# Designing a minibinder against bacterial dihydrofolate reductase

The target was a bacterial dihydrofolate reductase, the enzyme that reduces dihydrofolate to tetrahydrofolate.

Target sequence: MLKAIVAYADNHVIGKDNDLIWHLPDDLKHFKRHTKGRTIIMGRKTWDSLGGRPLPNRRHIVITRTHGFLAEGAEVVHTLEDAIALAKHEEEVFVVGGAQIYELAMPFLDVLEITEVHALPEGDTYFPKWDSSVFDLVSQDNRPADEQHEYSFTFKTWMRKR

The site was a stretch of helices and loops bearing both hydrophobic and charged side chains, and the starting design was a helical minibinder of 79 residues.

Starting design: MSVLEELEERVERFFEENGYSEESLSRFLRFFESSVSYLSERFGREFTEREYAFLFVKAFGLLIDDDDALDRLYGVLFP

Co-folded model of the target and the binder:
Amino acid sequence: MLKAIVAYADNHVIGKDNDLIWHLPDDLKHFKRHTKGRTIIMGRKTWDSLGGRPLPNRRHIVITRTHGFLAEGAEVVHTLEDAIALAKHEEEVFVVGGAQIYELAMPFLDVLEITEVHALPEGDTYFPKWDSSVFDLVSQDNRPADEQHEYSFTFKTWMRKR
Amino acid sequence: MSVLEELEERVERFFEENGYSEESLSRFLRFFESSVSYLSERFGREFTEREYAFLFVKAFGLLIDDDDALDRLYGVLFP
């Protein structure tokens, strides 16, 4: 099962300064709960944003067009299809970004784990447009703003129809 | 003393008070420094105290599997 996990704002912004646009500890915990012990697929820019180092207890697959790119602690491939093939025996595999990788993966995604951040920040990177009519909303969990969360946000799980 | 050095001292005390090893602290600081270096190069600027504090909390949450400790660290860096 191929899944995407992403937080994006009401205007669909996911970054320029993704780590600096908002700080949502519960979304970080949500990301950890979903991805711990699983394979995560990402583009090179997302790998670089982790400091070029793997997260603990996860298999990392990095997609880049750069041949000879070395990513210690990760497996490097050059296409999304090769990334999917490397993880074909796994029950759950997560695409974790960036925007180009989400766009490439969209036709293959079975599940979207979306955190909707209720803000309208400025940004230059967006989650791709997607057709919600081919997915069912199967879970929704609204979270208010509080002392640790500047914005309210909603966890949504969308499952592709059939 | 710089803003970053002051925050780092608070984080070092937090690790000591919560019983984390010197190895855990070293691994955490290397991850944080790599992340800051990457982001600083991409955005061409230094970060504010608040921005550094968020990056410390995020690095801790990604590397250490203790959500209660993460909440306590947030309280230390955002009093």

Every structure and binding outcome described here was computed, not measured. Each step applied its substitutions to the running best, initially the starting design.

## 1. p.Leu62Arg

Consider p.Leu62Arg, which sharply worsened predicted binding. Leu62, in the binder's third helix, had nestled against target Leu28, Phe31 and Leu55. With arginine, no reliable bound arrangement emerged, probably because this hydrophobic patch could not compensate a buried charge. The substitution was dropped.

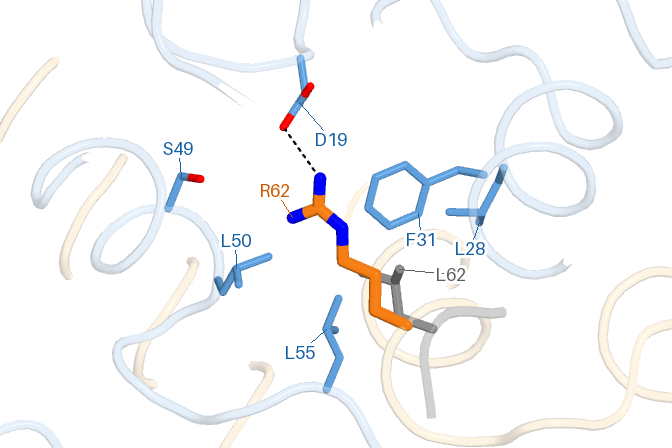
Position 62 in p.Leu62Arg, with the old side chain in gray, the new in orange, and target residues including Leu28, Phe31 and Leu55 in blue. Only one of the repeated predictions is pictured each time, with dashes for its possible hydrogen bonds; the text follows the consensus of the predictions, so the two can differ.

## 2. p.Phe43Leu/p.Arg50Tyr

Predicted binding by the p.Phe43Leu/p.Arg50Tyr variant trailed that of the running best. Binder Phe43, in the second helix, had rested on target Lys16 and Asp17, whereas the smaller leucine found no stable contact. In the third helix, tyrosine only grazed target Glu150, with which binder Arg50 had formed a salt bridge. Either loss could have mattered, and neither substitution was kept.

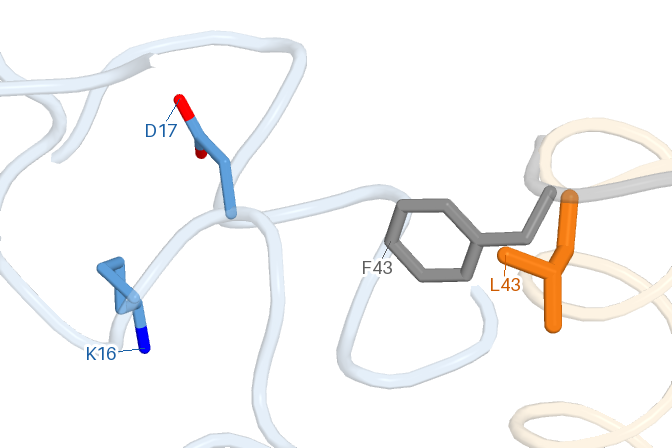
The p.Phe43Leu substitution beside target Lys16 and Asp17.

## 3. p.Phe47Ser

With p.Phe47Ser on the binder, predicted affinity decreased relative to the running best. Phe47, in the loop between the binder's second and third helices, had covered target Leu20. Serine made no lasting contact, and binder Lys58 also stopped leaning on target Asp19. A small polar side chain apparently could not replace the ring's hydrophobic surface, so phenylalanine stayed.

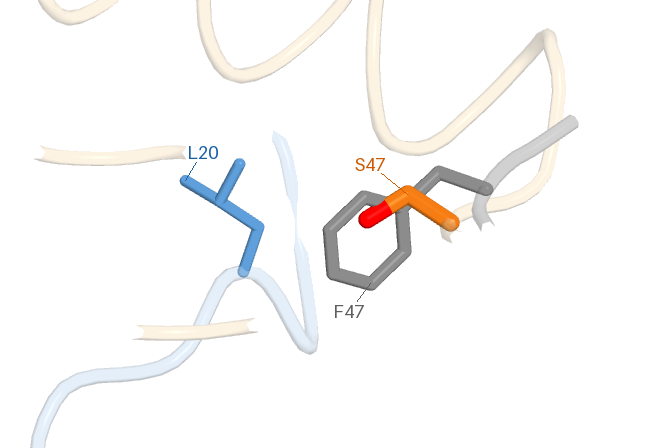
The p.Phe47Ser substitution beside target Leu20.

## 4. p.Leu62Ile/p.Ile64Tyr

In comparison to the running best, the binder carrying p.Leu62Ile/p.Ile64Tyr showed a large loss of predicted affinity and was set aside. Of the three target residues that binder Leu62 had touched, isoleucine reached only Leu55. Binder loop position 64 retained its backbone hydrogen bond to target Lys32, but neighboring Asp65 traded its salt bridge with target Lys36 for a hydrogen bond to target Asn57. Poorer coverage of the hydrophobic patch was a plausible cause, although the tyrosine may have contributed.

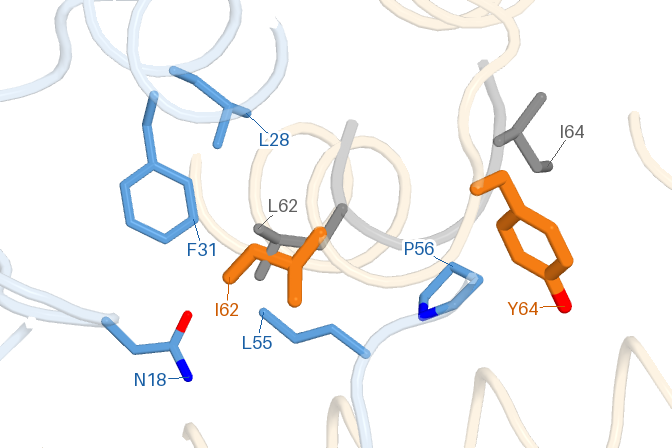
The p.Leu62Ile/p.Ile64Tyr substitutions with target Leu28, Phe31, Leu55 and Pro56.

## 5. p.Gly61Trp

According to the prediction, the p.Gly61Trp variant bound far worse than the running best. Gly61, in the binder's third helix, had come close enough to hydrogen-bond to target Lys32 through its backbone. Tryptophan left the complex without a dependable model, suggesting too little room for so large a ring. Glycine was retained.

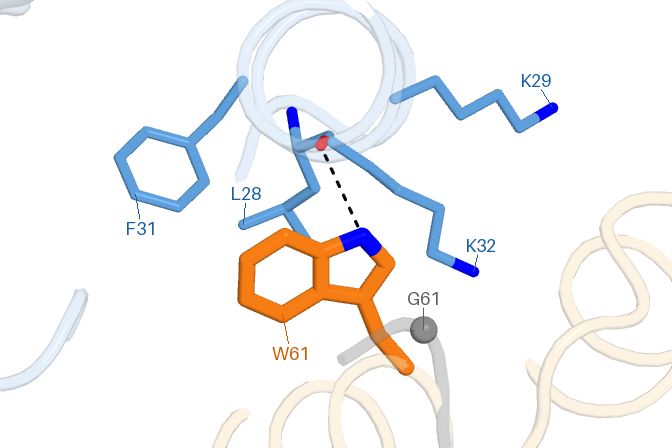
The p.Gly61Trp substitution among target Leu28, Lys29, Phe31 and Lys32.

## 6. p.Tyr38Ile/p.Phe54Ser

For p.Tyr38Ile/p.Phe54Ser, predicted affinity was lower than for the running best. Binder Tyr38, in the second helix, had lain against target Asp48 and Ser49 and hydrogen-bonded to the backbone of target Lys45. Isoleucine touched target Asp48 and Gly51 but had no hydroxyl for that bond. In the third helix, binder Ser54 still met target His23, with less surface to offer than phenylalanine. The two effects could not be separated, and both substitutions were discarded.

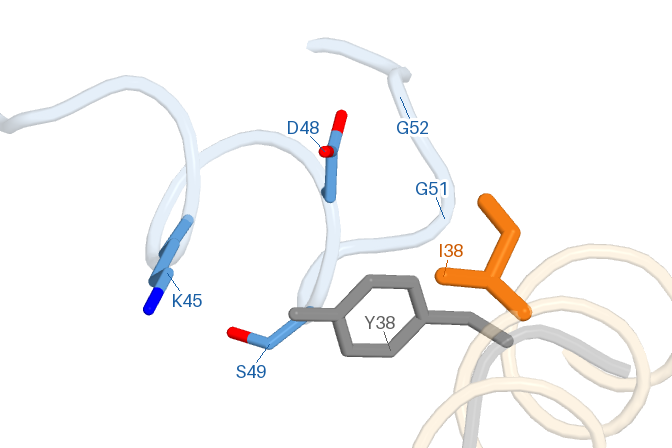
The p.Tyr38Ile substitution near target Lys45, Asp48, Ser49 and Gly51.

## 7. p.Tyr38Glu/p.Leu62Val

Consider p.Tyr38Glu/p.Leu62Val, which greatly weakened predicted binding. Binder Glu38 formed a salt bridge with target Lys16 but gave up the tyrosine's contacts with target Lys45 and Asp48. Binder Val62 held only target Leu55, leaving target Leu28 and Phe31 behind. The resemblance to step 4 suggested that β-branched side chains lacked the reach needed here, though neither was tested alone. The running best stood.

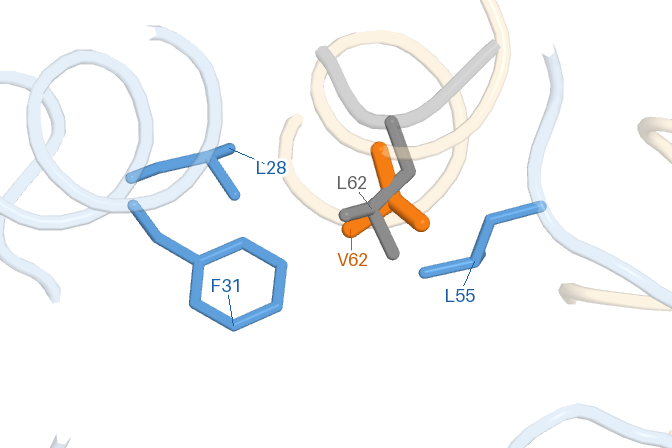
The p.Leu62Val substitution facing target Leu28, Phe31 and Leu55.

## 8. p.Ser35Met/p.Phe54Arg

Predicted binding by the p.Ser35Met/p.Phe54Arg variant surpassed that of the running best. In the binder's second helix, Ser35 had only skimmed the target, whereas the longer methionine settled against target Leu50. Binder Arg54 preserved the contact with target His23, adding a salt bridge to target Glu150 and a hydrogen bond to the backbone of target Leu20. Arginine can pack along its stem while pairing its charged tip, which seemed to suit this mixed surface. Either substitution could have driven the gain, and both were carried forward.

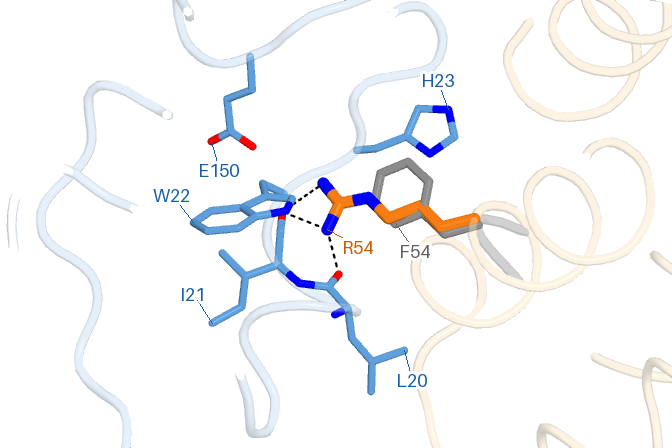
The p.Phe54Arg substitution with target Leu20, His23 and Glu150.

## 9. p.Gly61Ala

With p.Gly61Ala on the binder, predicted affinity roughly matched the running best. Alanine kept the backbone hydrogen bond to target Lys32 and added contact with target Leu28. However, binder Leu62 lost touch with that leucine, and binder Arg54 lost its bond to target Leu20. A methyl group apparently fitted, but with no net benefit, so glycine remained.

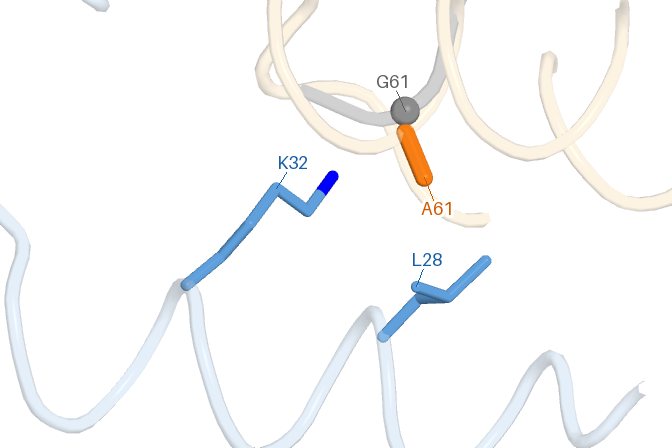
The p.Gly61Ala substitution beside target Leu28 and Lys32.

## 10. p.Arg30Asp/p.Leu62Tyr

In comparison to the running best, the binder carrying p.Arg30Asp/p.Leu62Tyr showed a gain in predicted affinity. Binder Arg30, in the second helix, had sat near the similarly charged target Arg53. Aspartate removed that likely repulsion while making little contact itself. Binder Tyr62 spread across target Leu28, Leu50 and Leu55 and hydrogen-bonded to target Asp19. Elsewhere, binder Leu39 reached target Leu20, and binder Arg42 bonded to the backbone of target Asp17. Charge relief, fuller hydrophobic packing or both may have helped, and this variant became the running best.

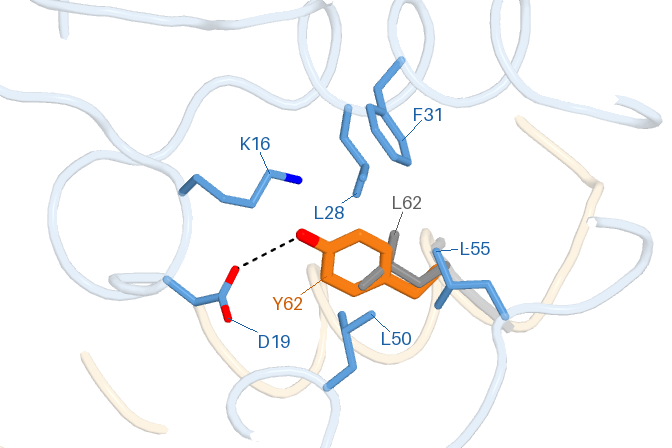
The p.Leu62Tyr substitution among target Asp19, Leu28, Phe31, Leu50 and Leu55.

## 11. p.Phe31Ile/p.Asp71Val

According to the prediction, the p.Phe31Ile/p.Asp71Val variant bound much worse than the running best. Binder Phe31, in the second helix, had covered target Leu50 and Leu55, but isoleucine met target Arg53 instead. In the fourth helix, binder Val71 touched target Gln148 but could not reproduce the aspartate's salt bridge with target Lys29. A new salt bridge between binder Asp30 and target Arg53 evidently did not offset these losses, and neither substitution was kept.

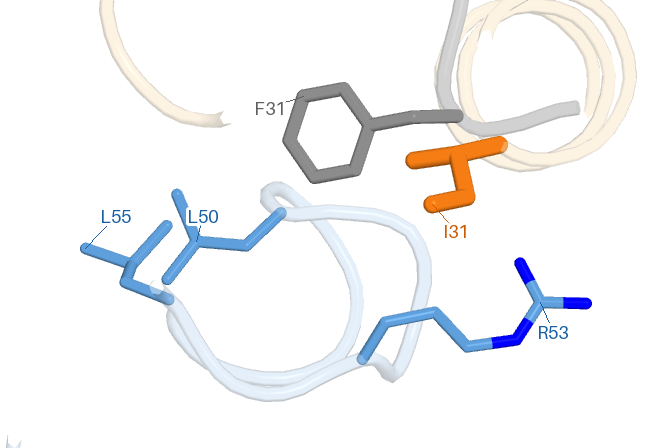
The p.Phe31Ile substitution near target Leu50, Arg53 and Leu55.

## 12. p.Phe31Leu/p.Arg42Asn

For p.Phe31Leu/p.Arg42Asn, predicted affinity was far lower than for the running best. Binder Leu31 retained target Leu50 but missed target Leu55. Further along the second helix, binder Arg42 had bonded to the backbone of target Asp17 and paired with target Asp124, while the shorter, neutral asparagine held neither. Both replacements of binder Phe31 had thus lost target Leu55, hinting that the ring mattered, but each came with the loss of a salt bridge elsewhere. The pair was dropped.

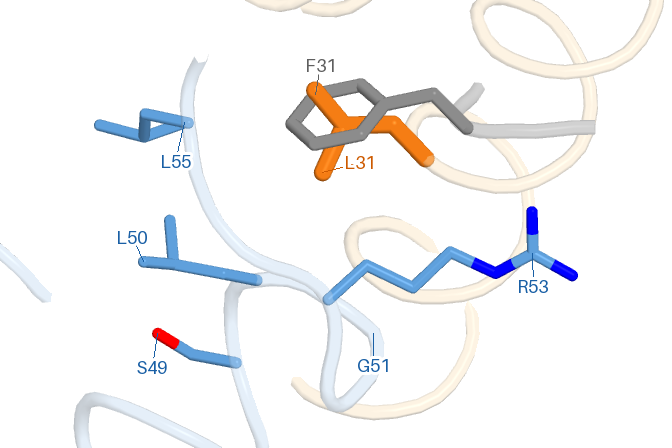
The p.Phe31Leu substitution near target Leu50, Arg53 and Leu55.

## 13. p.Tyr62Glu

Consider p.Tyr62Glu, which severely worsened predicted binding. Glutamate still touched target Leu28 and Leu55 and gained a salt bridge to target Lys16, but lost the tyrosine's contacts with target Leu50 and Asp19. Binder Leu39 also parted from target Leu20. Together with step 1, this suggested that the hydrophobic patch disfavored charge of either sign, even with a partner nearby. Tyrosine stayed.

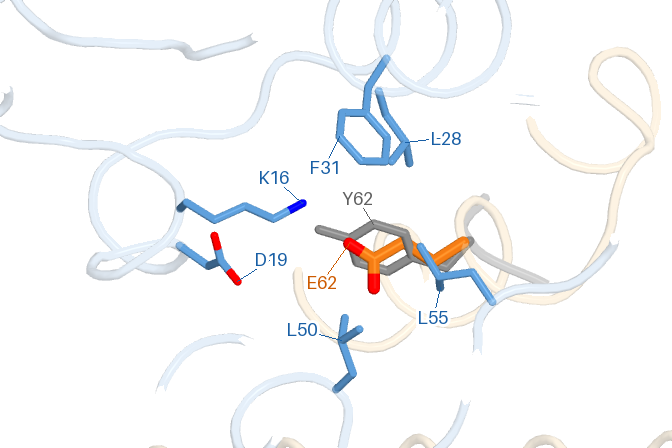
The p.Tyr62Glu substitution with target Lys16, Asp19, Leu28, Leu50 and Leu55.

## 14. p.Lys58Thr/p.Asp67Gly

Predicted binding by the p.Lys58Thr/p.Asp67Gly variant fell far behind that of the running best. Binder Lys58, in the third helix, had lain along target Asp19 and paired with its charge, whereas threonine merely brushed target His23 and Leu28. Binder Asp67, in the fourth helix, had touched target Lys29 and formed a salt bridge with target Lys32, and glycine offered no side chain for either role. Binder Asp65 picked up target Lys32, seemingly without making up the deficit. Both substitutions were rejected.

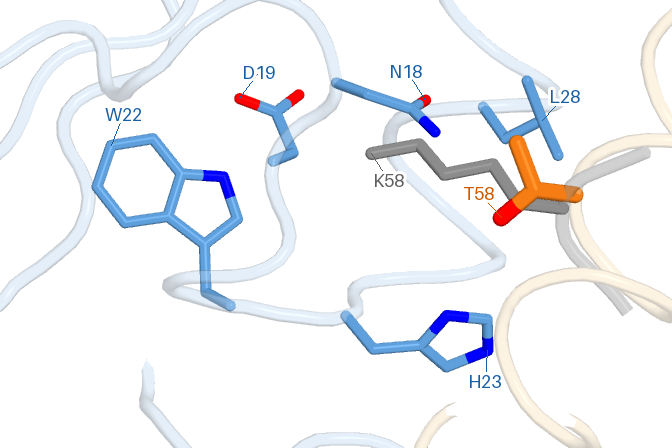
The p.Lys58Thr substitution near target Asp19, His23 and Leu28.

## 15. p.Tyr74His

With p.Tyr74His on the binder, predicted affinity increased relative to the running best. In the fourth helix, histidine preserved the tyrosine's packing against target His23 and Gln148, and exchanged a hydrogen bond to the backbone of target Glu147 for one to target His23. Binder Phe78 also came to rest on that target histidine, so the smaller polar ring may have allowed a closer fit. Binder Tyr62 lost its hydrogen bond to target Asp19, suggesting that this bond was dispensable. The substitution was carried forward.

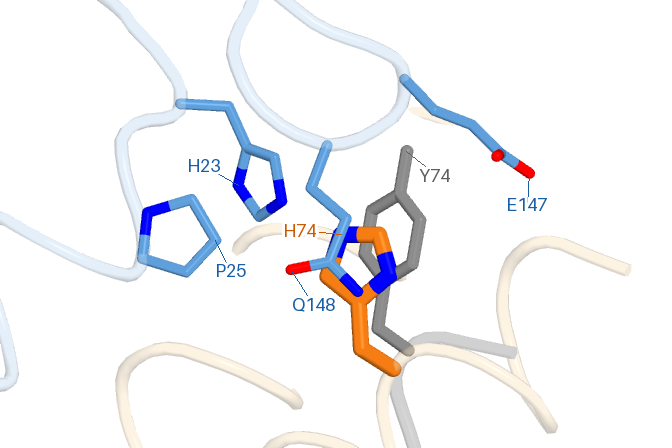
The p.Tyr74His substitution with target His23, Glu147 and Gln148.

## 16. p.Lys58Pro

In comparison to the running best, the binder carrying p.Lys58Pro showed a steep loss of predicted affinity. Proline gave up the lysine's packing and salt bridge with target Asp19 and scarcely reached target Leu28. Binder Met35, Leu39 and Arg42 also lost contacts with target Asp19, Leu20 and Asp124, respectively. The missing charge pair fitted step 14 as well, although proline may additionally have distorted the third helix. Lysine was retained.

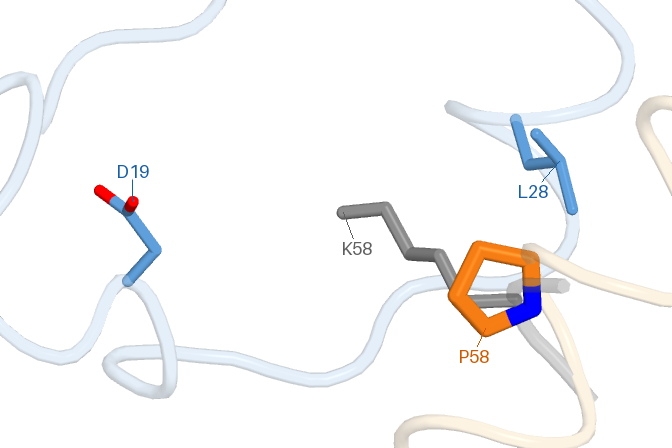
The p.Lys58Pro substitution near target Asp19 and Leu28.

## The final design and what the target favored

The best design overall came from step 15 and carried p.Arg30Asp/p.Ser35Met/p.Phe54Arg/p.Leu62Tyr/p.Tyr74His. It was predicted to bind far better than the starting design, with a confidently modelled interface.

Final design: MSVLEELEERVERFFEENGYSEESLSRFLDFFESMVSYLSERFGREFTEREYARLFVKAFGYLIDDDDALDRLHGVLFP

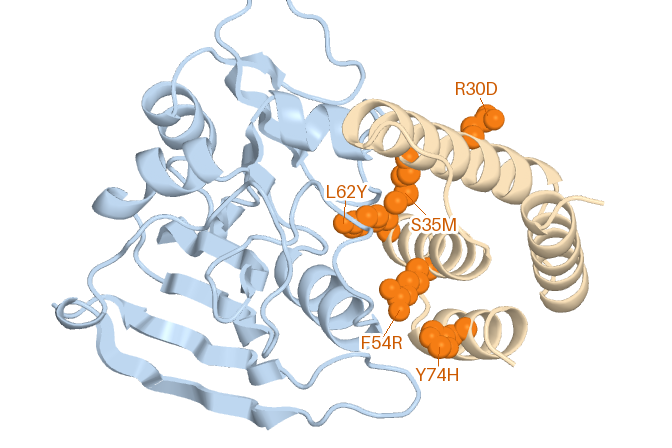
The whole final complex, with the target in pale blue, the binder in pale orange and side chains that differ from the start as orange spheres.

The predictions favored broad, uncharged cover for target Leu28, Phe31, Leu50 and Leu55, supplied by tyrosine at binder position 62 with phenylalanine at 31 alongside. They also favored binder Phe47 over target Leu20, glycine or alanine at binder position 61, and histidine over tyrosine at 74, facing target His23.

Around this core, the preferred designs matched the target's charges. Binder Lys58 paired with target Asp19, Arg54 with target Glu150 and Arg42 with target Asp124, while binder Asp65, Asp67 and Asp71 met target Lys36, Lys32 and Lys29. They also held Asp30, Met35, Tyr38 and Phe43 on the binder. Most of these residues were varied only in pairs, and Asp65 not at all, so their individual worth remained uncertain.

The predictions most clearly disfavored charge at binder position 62, a bulky ring at 61, proline at 58 and serine at 47. Less conclusively, they argued against β-branched residues at 62, aliphatic replacements at 31, and giving up established salt bridges for shorter, neutral side chains.